# Sixteen Substitutions on a Minibinder for an OmpR/PhoB-Type Domain

The target is an OmpR/PhoB-type domain-containing protein from Sphingomonadales.

Target sequence: MNAGATALGVPAATVQLHVADLTLDLIFRRASRAGRRVLLHPREWDVLVYFAWNRNRPITAAELRRHVWEQDHDPKTNSVAVHISRLRDAVDRDFDQPLIHTIRRGSRLNFYLFTDQPQVLEAWGNA

Starting binder, the first template: SLEEDIRDLFEFILLLYKNKAKSAKSPEDKLLIGMQSIGDFIRAAKDLIEEEEKEKEKEKENQ

This is the structural model for those sequences.
């Protein structure tokens, strides 16, 4: 299915996103991995789409709150980690290649990294 | 400490840059990757600073 063009100089609306064997259907708000349906609640879907658009770079919890949660005006400060845990269980648990990674340095520094690139994962592991 | 967090962030961003730059096909691509890495660092560092300020403000309110 072809997405329509948007304003000149802006990418056309995307109907599907692909990361490794993960497919996101933006029209029906559905995810599948290796052809198997991945069931997601609406908030986990929104996080996953944000991850796919922003793959291969670090994403903080604060960034997720601004871009995914700000629209809901949710005051809860610890909800990001709970949603990431649920998302990881839905997307990664039963598959050989995890896509959602938490990068930890010491007790305080915590980033999320969404990537299918082995070279990115190897560099982090060899750090 | 915030200083340690910023240093660890910088080291991580540098590792990601080095990995991406290995695949760069032109000087222009390498420059673009570098600029993106600097942007990633600035955004994440700003988030760390802001979270530190919020934690300090909460501590004052709870006194």
């Amino acid at each position: 299915m072809n997405a329509g063009a948007t304003a000149l100089g802006v990418p056309a609306a995307t109907v599907q996103l692909h990361v490794a064997d993960l497919t996101l259907d933006l029209i029906f708000r559905r995810a599948s991995r290796a052809g198997r349906r991945v069931l997601l609640h609406p908030r986990e879907w929104d996080v996953l789409v944000y991850f796919a658009w922003n793959r291969n770079r670090p994403i903080t919890a604060a960034e997720l709150r601004r871009h995914v949660w700000e629209q809901d005006h949710d005051p809860k400060t610890n909800s990001v980690a709970v949603h990431i845990s649920r998302l990881r269980d839905a997307v990664d648990r039963d598959f050989d290649q995890p896509l959602i990674h938490t990068i930890r340095r010491g007790s305080r520094l915590n980033f999320y990294l969404f990537t299918d690139q082995p070279q990115v994962l190897e560099a982090w592991g060899n750090a | 400490s915030l200083e340690e967090d910023i240093r660890d962030l910088f080291e991580f961003i540098l590792l990601l840059y080095k990995n991406k730059a290995k695949s760069a096909k032109s000087p222009e691509d390498k420059l673009l990757i570098g600029m993106q890495s600097i942007g990633d660092f600035i955004r994440a560092a700003k988030d760390l600073i802001e979270e530190e300020e919020k934690e300090k403000e909460k501590e004052k309110e709870n006194q």

The structures and the changes in binding described here are all a computational model's predictions; none of them has been measured.

## Trial 1: L15A

Leu15 sits on the binder's first helix, where its side chain packs against the target's Ala127, near the end of the target chain. The substitution to alanine keeps the position nonpolar but removes most of the side chain.

L15A is inferior to the template by the score, so Leu15 stays. The model finds no placement of the variant that it trusts, and no new contacts can be read. The likely reason is lost bulk: alanine is probably too small to fill the space that leucine occupies beside the target.

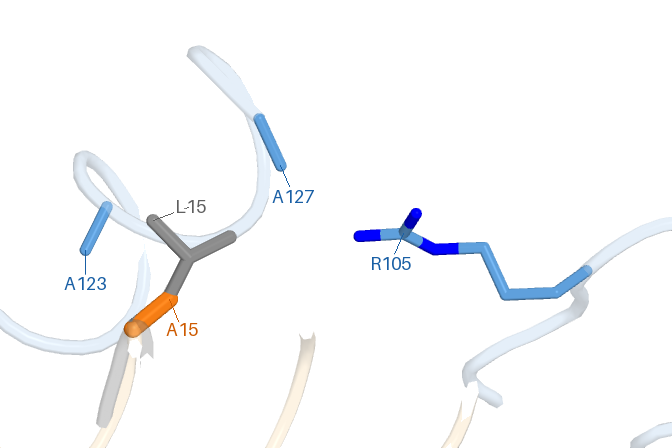
Close-up of L15A laid onto the template's pose, with the old side chain in gray, the new one in orange and the target's Arg105, Ala123 and Ala127 in blue. The close-ups each come from a single predicted structure, whose polar contacts are dashed; the description keeps to bonds found in a majority of the models.

## Trial 2: L9E

Leu9, also on helix 1, lies close to two nonpolar target residues, Leu109 and Phe111, though the modelled contact is light. The substitution puts a negatively charged glutamate in its place.

L9E is predicted to weaken binding, and the template is unchanged. Again the variant has no reliable pose, so the fate of the glutamate is unknown. A plausible reading is that a charged group is poorly suited to a spot facing a leucine and a phenylalanine, which offer it no polar partner.

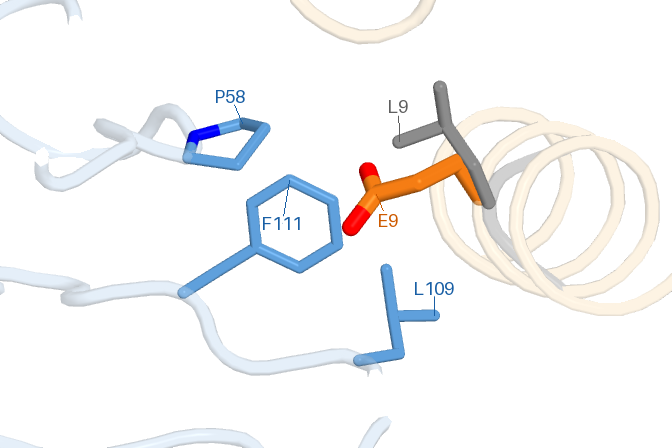
Close-up of L9E laid onto the template's pose, with the target's Pro58, Leu109 and Phe111 drawn.

## Trial 3: N19K

Asn19 is further along helix 1 and packs against the target's Gln119. Here a short, neutral amide is exchanged for the long, positively charged side chain of lysine.

By the score, N19K is inferior, and Asn19 is kept. The model does not commit to a position for this variant, so there are no replacement contacts to compare. Perhaps the compact asparagine suits the neighborhood of Gln119 better than a longer chain carrying a charge.

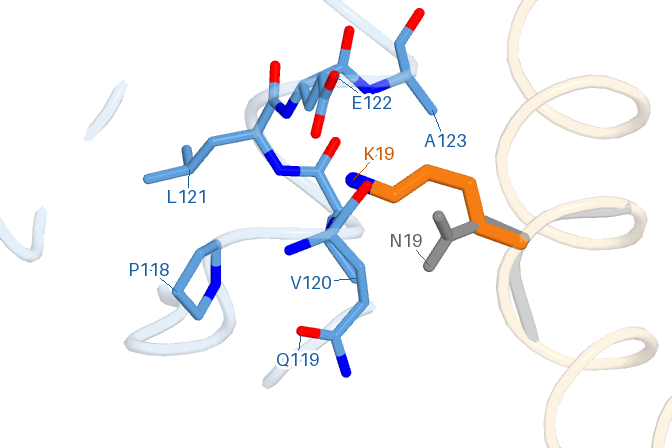
Close-up of N19K laid onto the template's pose, with the target's Pro118, Gln119, Val120, Leu121, Glu122 and Ala123 drawn.

## Trial 4: K18E

Lys18 is the neighbor of Asn19 in sequence, yet it has no lasting contact with the target in the model. The substitution to glutamate reverses its charge from positive to negative.

The result is a near tie: K18E is predicted to leave binding about where it was, and the template does not change. Glu18 makes no steady contact either, although Leu16 of the binder now also packs against the target's Ala123. A position that does not touch the target would be expected to tolerate such a swap, even one that reverses a charge.

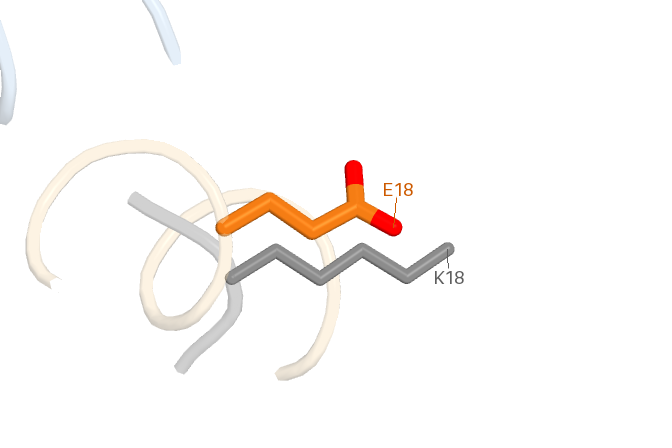
Close-up of K18E, where no target residue is close enough to be drawn.

## Trial 5: D40W

Asp40 is on the binder's second helix and packs against the target's Arg57, a positively charged loop residue. The substitution replaces the small acid with tryptophan, which is large, aromatic and uncharged.

D40W is predicted to weaken binding, so Asp40 remains in the template. The complex is not modelled with confidence, and what the tryptophan would touch cannot be said. One probable cause is the loss of a negative charge that complements Arg57; the much greater bulk may also be hard to accommodate.

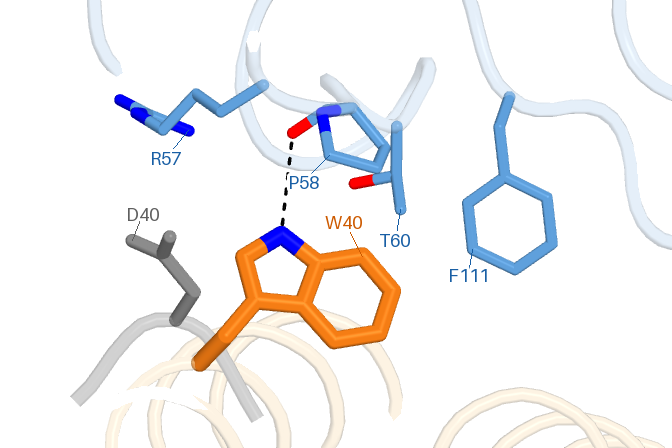
Close-up of D40W, with the target's Arg57, Pro58, Thr60 and Phe111 drawn.

## Trial 6: R43Q

Arg43 lies one helical turn after Asp40, and it too is near the target's Arg57. These are two positive charges close together, an arrangement that would normally repel. Glutamine keeps the position polar and removes the binder's charge.

The score places R43Q below the template, which therefore keeps its arginine. The variant's pose is uncertain, with no contacts to report. The listed contacts do not explain this outcome, since relieving a repulsion would be expected to help.

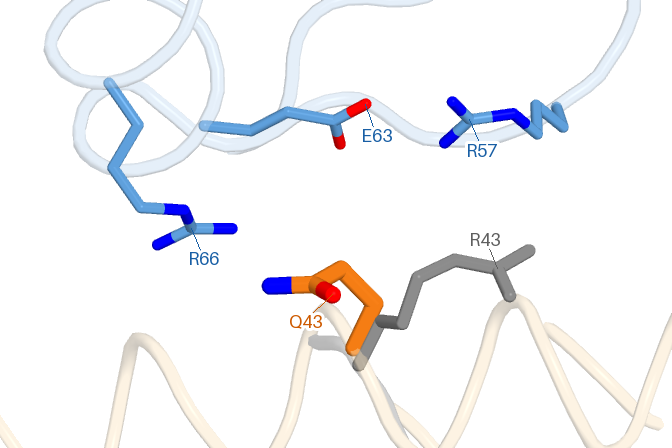
Close-up of R43Q laid onto the template's pose, with the target's Arg57, Glu63 and Arg66 drawn.

## Trial 7: E50A

Glu50, further down helix 2, comes only marginally within reach of the target's Arg66. The substitution to alanine shortens the side chain and takes away its negative charge.

E50A turns out inferior by the score and is not carried forward. Once more, the model offers no dependable pose. Losing a negative charge near a positive target residue may contribute, but the original contact is so slight that this explanation is tentative.

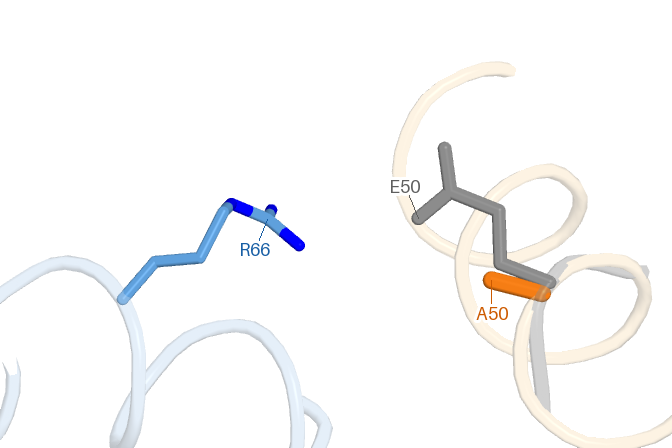
Close-up of E50A laid onto the template's pose, with the target's Arg66 drawn.

## Trial 8: L2Q

Leu2 is near the start of helix 1 and makes only a glancing contact with the target's Arg108. Glutamine is similar in length but polar and uncharged.

L2Q is superior to the template by the score, and it becomes part of the new template. The contacts do not say why. Gln2 has no steady contact with the target, and two interactions elsewhere disappear: the salt bridge between the binder's Asp5 and the target's Arg108, and the packing of Phe12 on the target's Pro58. The predicted gain is best recorded as unexplained.

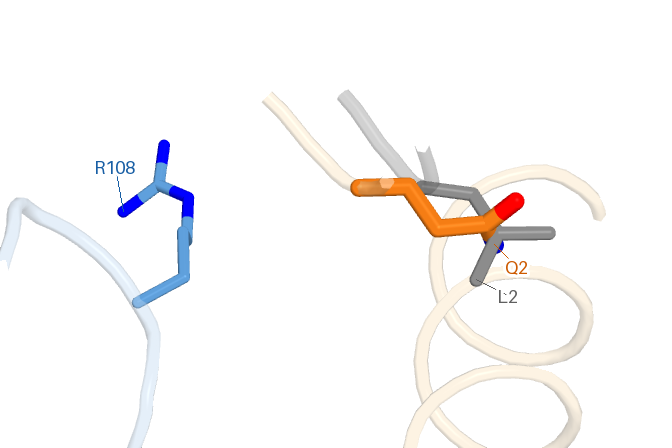
Close-up of L2Q, with the target's Arg108 drawn.

## Trial 9: L16M

Leu16 is on helix 1 and packs against the target's Val120. Methionine is also nonpolar, but its side chain is unbranched, longer and more flexible.

Binding is predicted to weaken by a large margin, so the template keeps Leu16 along with its newly acquired Gln2. The model no longer arrives at a confident pose. Because both residues are nonpolar, the difference may be one of shape, with leucine's compact, branched side chain fitting better than methionine's.

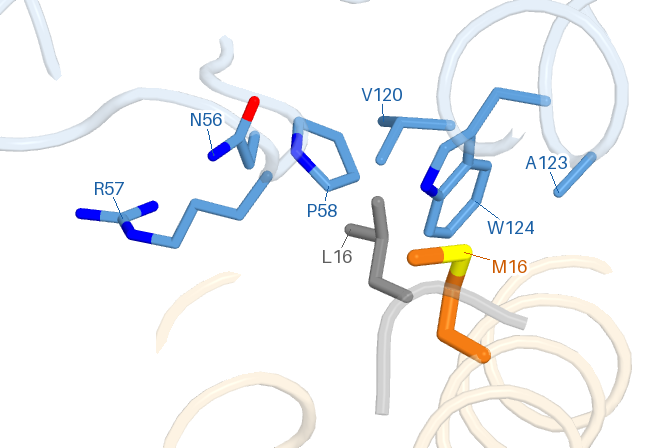
Close-up of L16M, with the target's Asn56, Arg57, Pro58, Val120, Ala123 and Trp124 drawn.

## Trial 10: D5T

In the current template, Asp5 on helix 1 packs against the target's Arg108 and Leu109, without the salt bridge to Arg108 seen in the starting design. Threonine is close to aspartate in size but has no charge, and it carries a methyl group beside its hydroxyl.

D5T is far superior by the score. The template now carries both L2Q and D5T. Thr5 packs against the same two target residues, and Leu16 gains packing on the target's Pro58. A neutral, partly nonpolar side chain may sit more comfortably against Leu109 than an acid does, though the contacts at this position look too similar to account for so large a change.

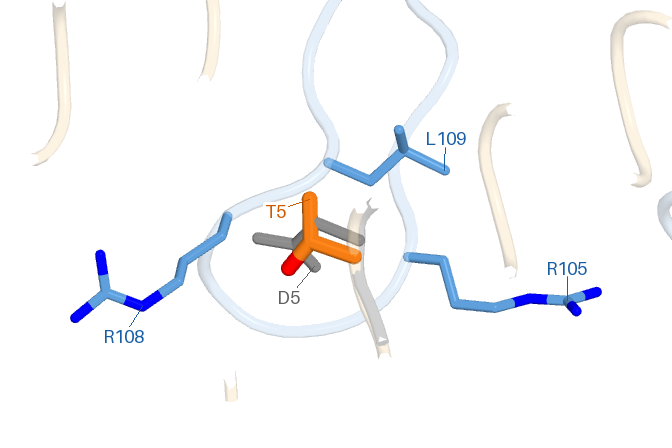
Close-up of D5T, with the target's Arg105, Arg108 and Leu109 drawn.

## Trial 11: E51D

Glu51, on helix 2, forms a salt bridge with the target's Arg65. Aspartate has the same negative charge on a side chain one carbon shorter.

E51D is predicted to weaken binding greatly, and Glu51 stays. No trustworthy pose emerges, so it is not known whether Asp51 keeps any contact with Arg65. As the charge is unchanged, reach is the natural suspect: the shorter acid may not extend far enough to pair well with the arginine.

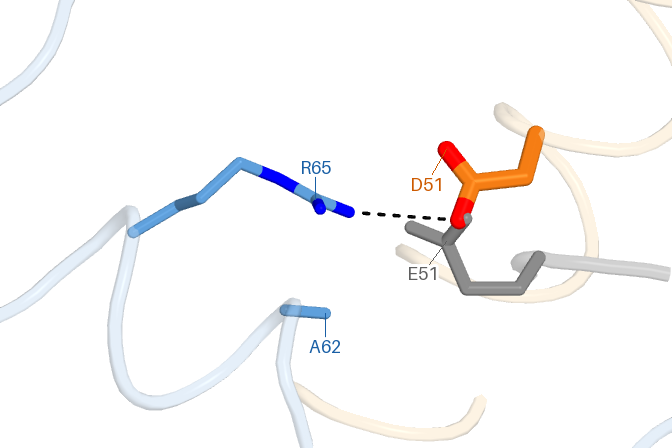
Close-up of E51D, with the target's Ala62 and Arg65 drawn.

## Trial 12: D47R

Asp47 is among the busiest residues on helix 2. It hydrogen-bonds to the target's Thr60, packs against Thr60 and Ala62, and forms a salt bridge with Arg66, all despite lying near the like-charged Glu63. Arginine is much larger and reverses the charge.

By the score, D47R is far inferior to the template, which is left as it was. The model cannot place the variant confidently. The simplest inference is that a positive side chain cannot replace the salt bridge to Arg66 and would tend to repel it, which a possible attraction to Glu63 does not appear to offset.

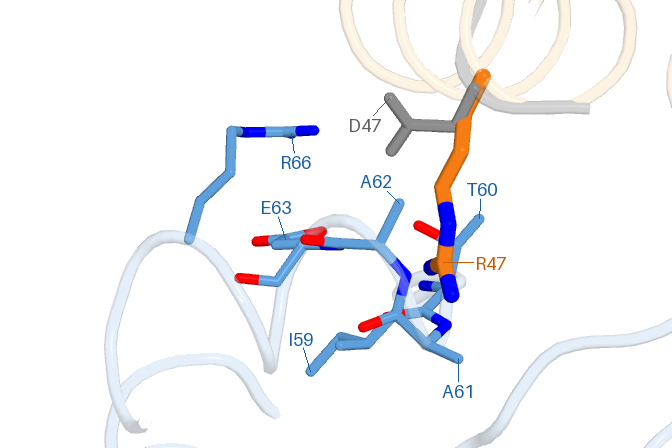
Close-up of D47R laid onto the template's pose, with the target's Ile59, Thr60, Ala61, Ala62, Glu63 and Arg66 drawn.

## Trial 13: D40W

This is the same substitution as in trial 5, now made in a template that carries Gln2 and Thr5. Asp40 still packs against the target's Arg57.

D40W is again predicted to weaken binding, this time by a large margin. Asp40 is retained, and the variant's contacts remain unresolved. The earlier inference still fits: tryptophan brings bulk and lacks the negative charge that suits Arg57.

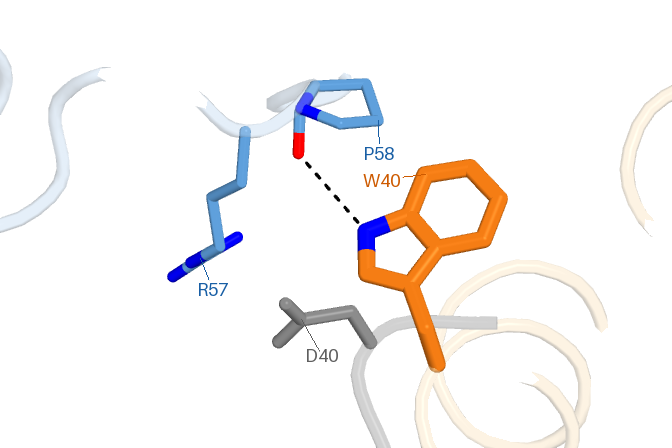
Close-up of D40W in the later template, with the target's Arg57 and Pro58 drawn.

## Trial 14: E11H

Glu11, on helix 1, lies at the edge of contact with the target's Arg105 and Trp124. Histidine replaces its acidic chain with an aromatic ring.

E11H is superior by the score and joins L2Q and D5T in the template. His11 now packs against Trp124, a firmer contact than glutamate had. Stacking or packing between aromatic side chains is often favorable, and that may be what helps here.

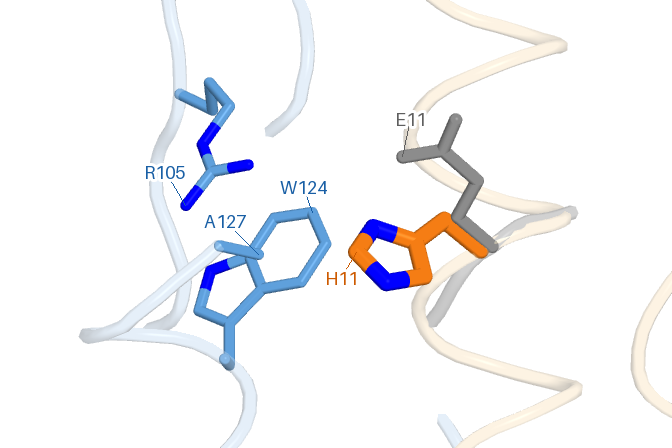
Close-up of E11H, with the target's Arg105, Trp124 and Ala127 drawn.

## Trial 15: L16E

Leu16 now has a wider set of contacts than in the starting design, packing against the target's Asn56, Pro58, Leu113 and Val120. The substitution to glutamate introduces a negative charge among them.

L16E is far inferior by the score, and Leu16 is kept. The model gives no reliable pose for the variant. A charge is probably costly in these largely nonpolar surroundings. Together with L16M, this suggests that the position needs a side chain that is nonpolar and also the right shape.

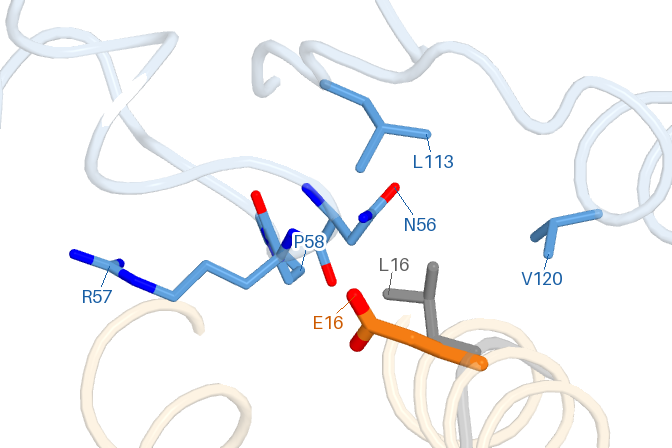
Close-up of L16E laid onto the template's pose, with the target's Asn56, Arg57, Pro58, Leu113 and Val120 drawn.

## Trial 16: T5E

Thr5, introduced in trial 10, packs against the target's Arg108 and Leu109. Glutamate restores a negative charge at this position, on a longer side chain than the original aspartate.

T5E is predicted to weaken binding by a wide margin, leaving Thr5 in place. Glu5 has no steady contact with the target, and Leu9 loses its packing on Leu109. An acid near Arg108 might be expected to help, yet both acids tried here score well below threonine, perhaps because a charge is unwelcome beside Leu109.

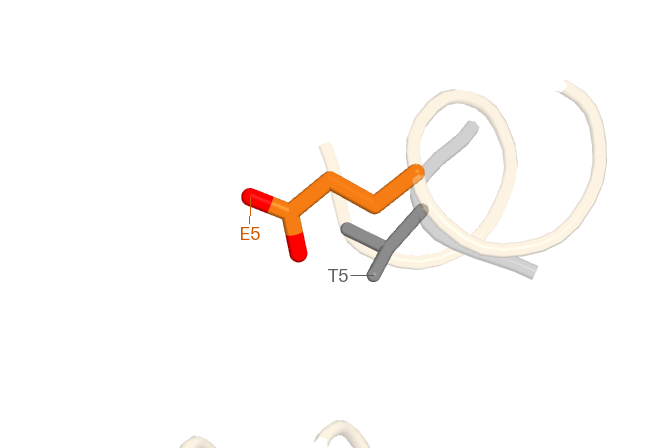
Close-up of T5E, with the old binder laid onto the new pose and no target residue close enough to be drawn.

## The final design

The best design is the template that emerged from trial 14, carrying L2Q, D5T and E11H. It is far superior to the starting design by the score, and its interface is modelled with confidence.

Final binder sequence: SQEETIRDLFHFILLLYKNKAKSAKSPEDKLLIGMQSIGDFIRAAKDLIEEEEKEKEKEKENQ

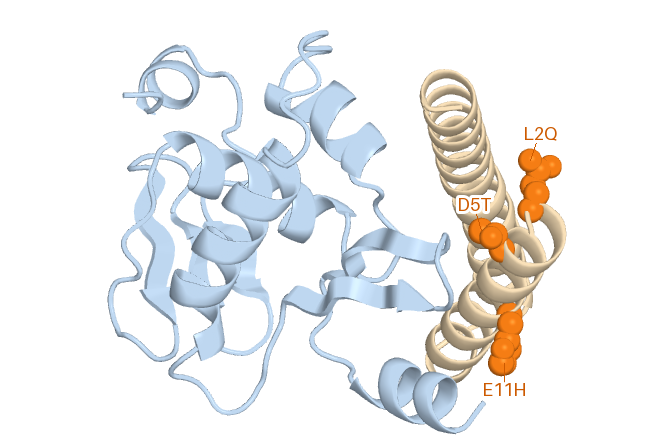
The whole final complex, with the target in pale blue, the binder in pale orange and the side chains that differ from the start shown as orange spheres.

## What this target wants from a binder

The predictions favor a first helix with a nonpolar face. In the final model, Phe12 is at its center, packing against the target's Ile103, Phe111, Leu113, Val120 and Trp124, though no trial tests it. Leu9, Leu15 and Leu16 surround it, and the trials favor keeping all three: avoid a charge at 9, a cut to alanine at 15, and either methionine or glutamate at 16. At position 11, an aromatic histidine beside Trp124 is preferred to glutamate. At position 5, small, neutral threonine is preferred to either acid. Asparagine is favored over lysine at 19, where the final model shows hydrogen bonds to Gln117 and Gln119.

The second helix has a different task, which is to meet the target's arginines with well-placed acids. The predictions favor Asp40 near Arg57, Asp47 near Thr60 and Arg66, and Glu51 near Arg65. Here, avoid bulky tryptophan at 40, reversed charge at 47 and a shortened acid at 51.

Some preferences come without a clear reason. Glutamine at 2 and arginine at 43 are favored although their contacts do not show why, and the case for Glu50 rests on a very light contact. Position 18, which does not touch the target, appears free to vary.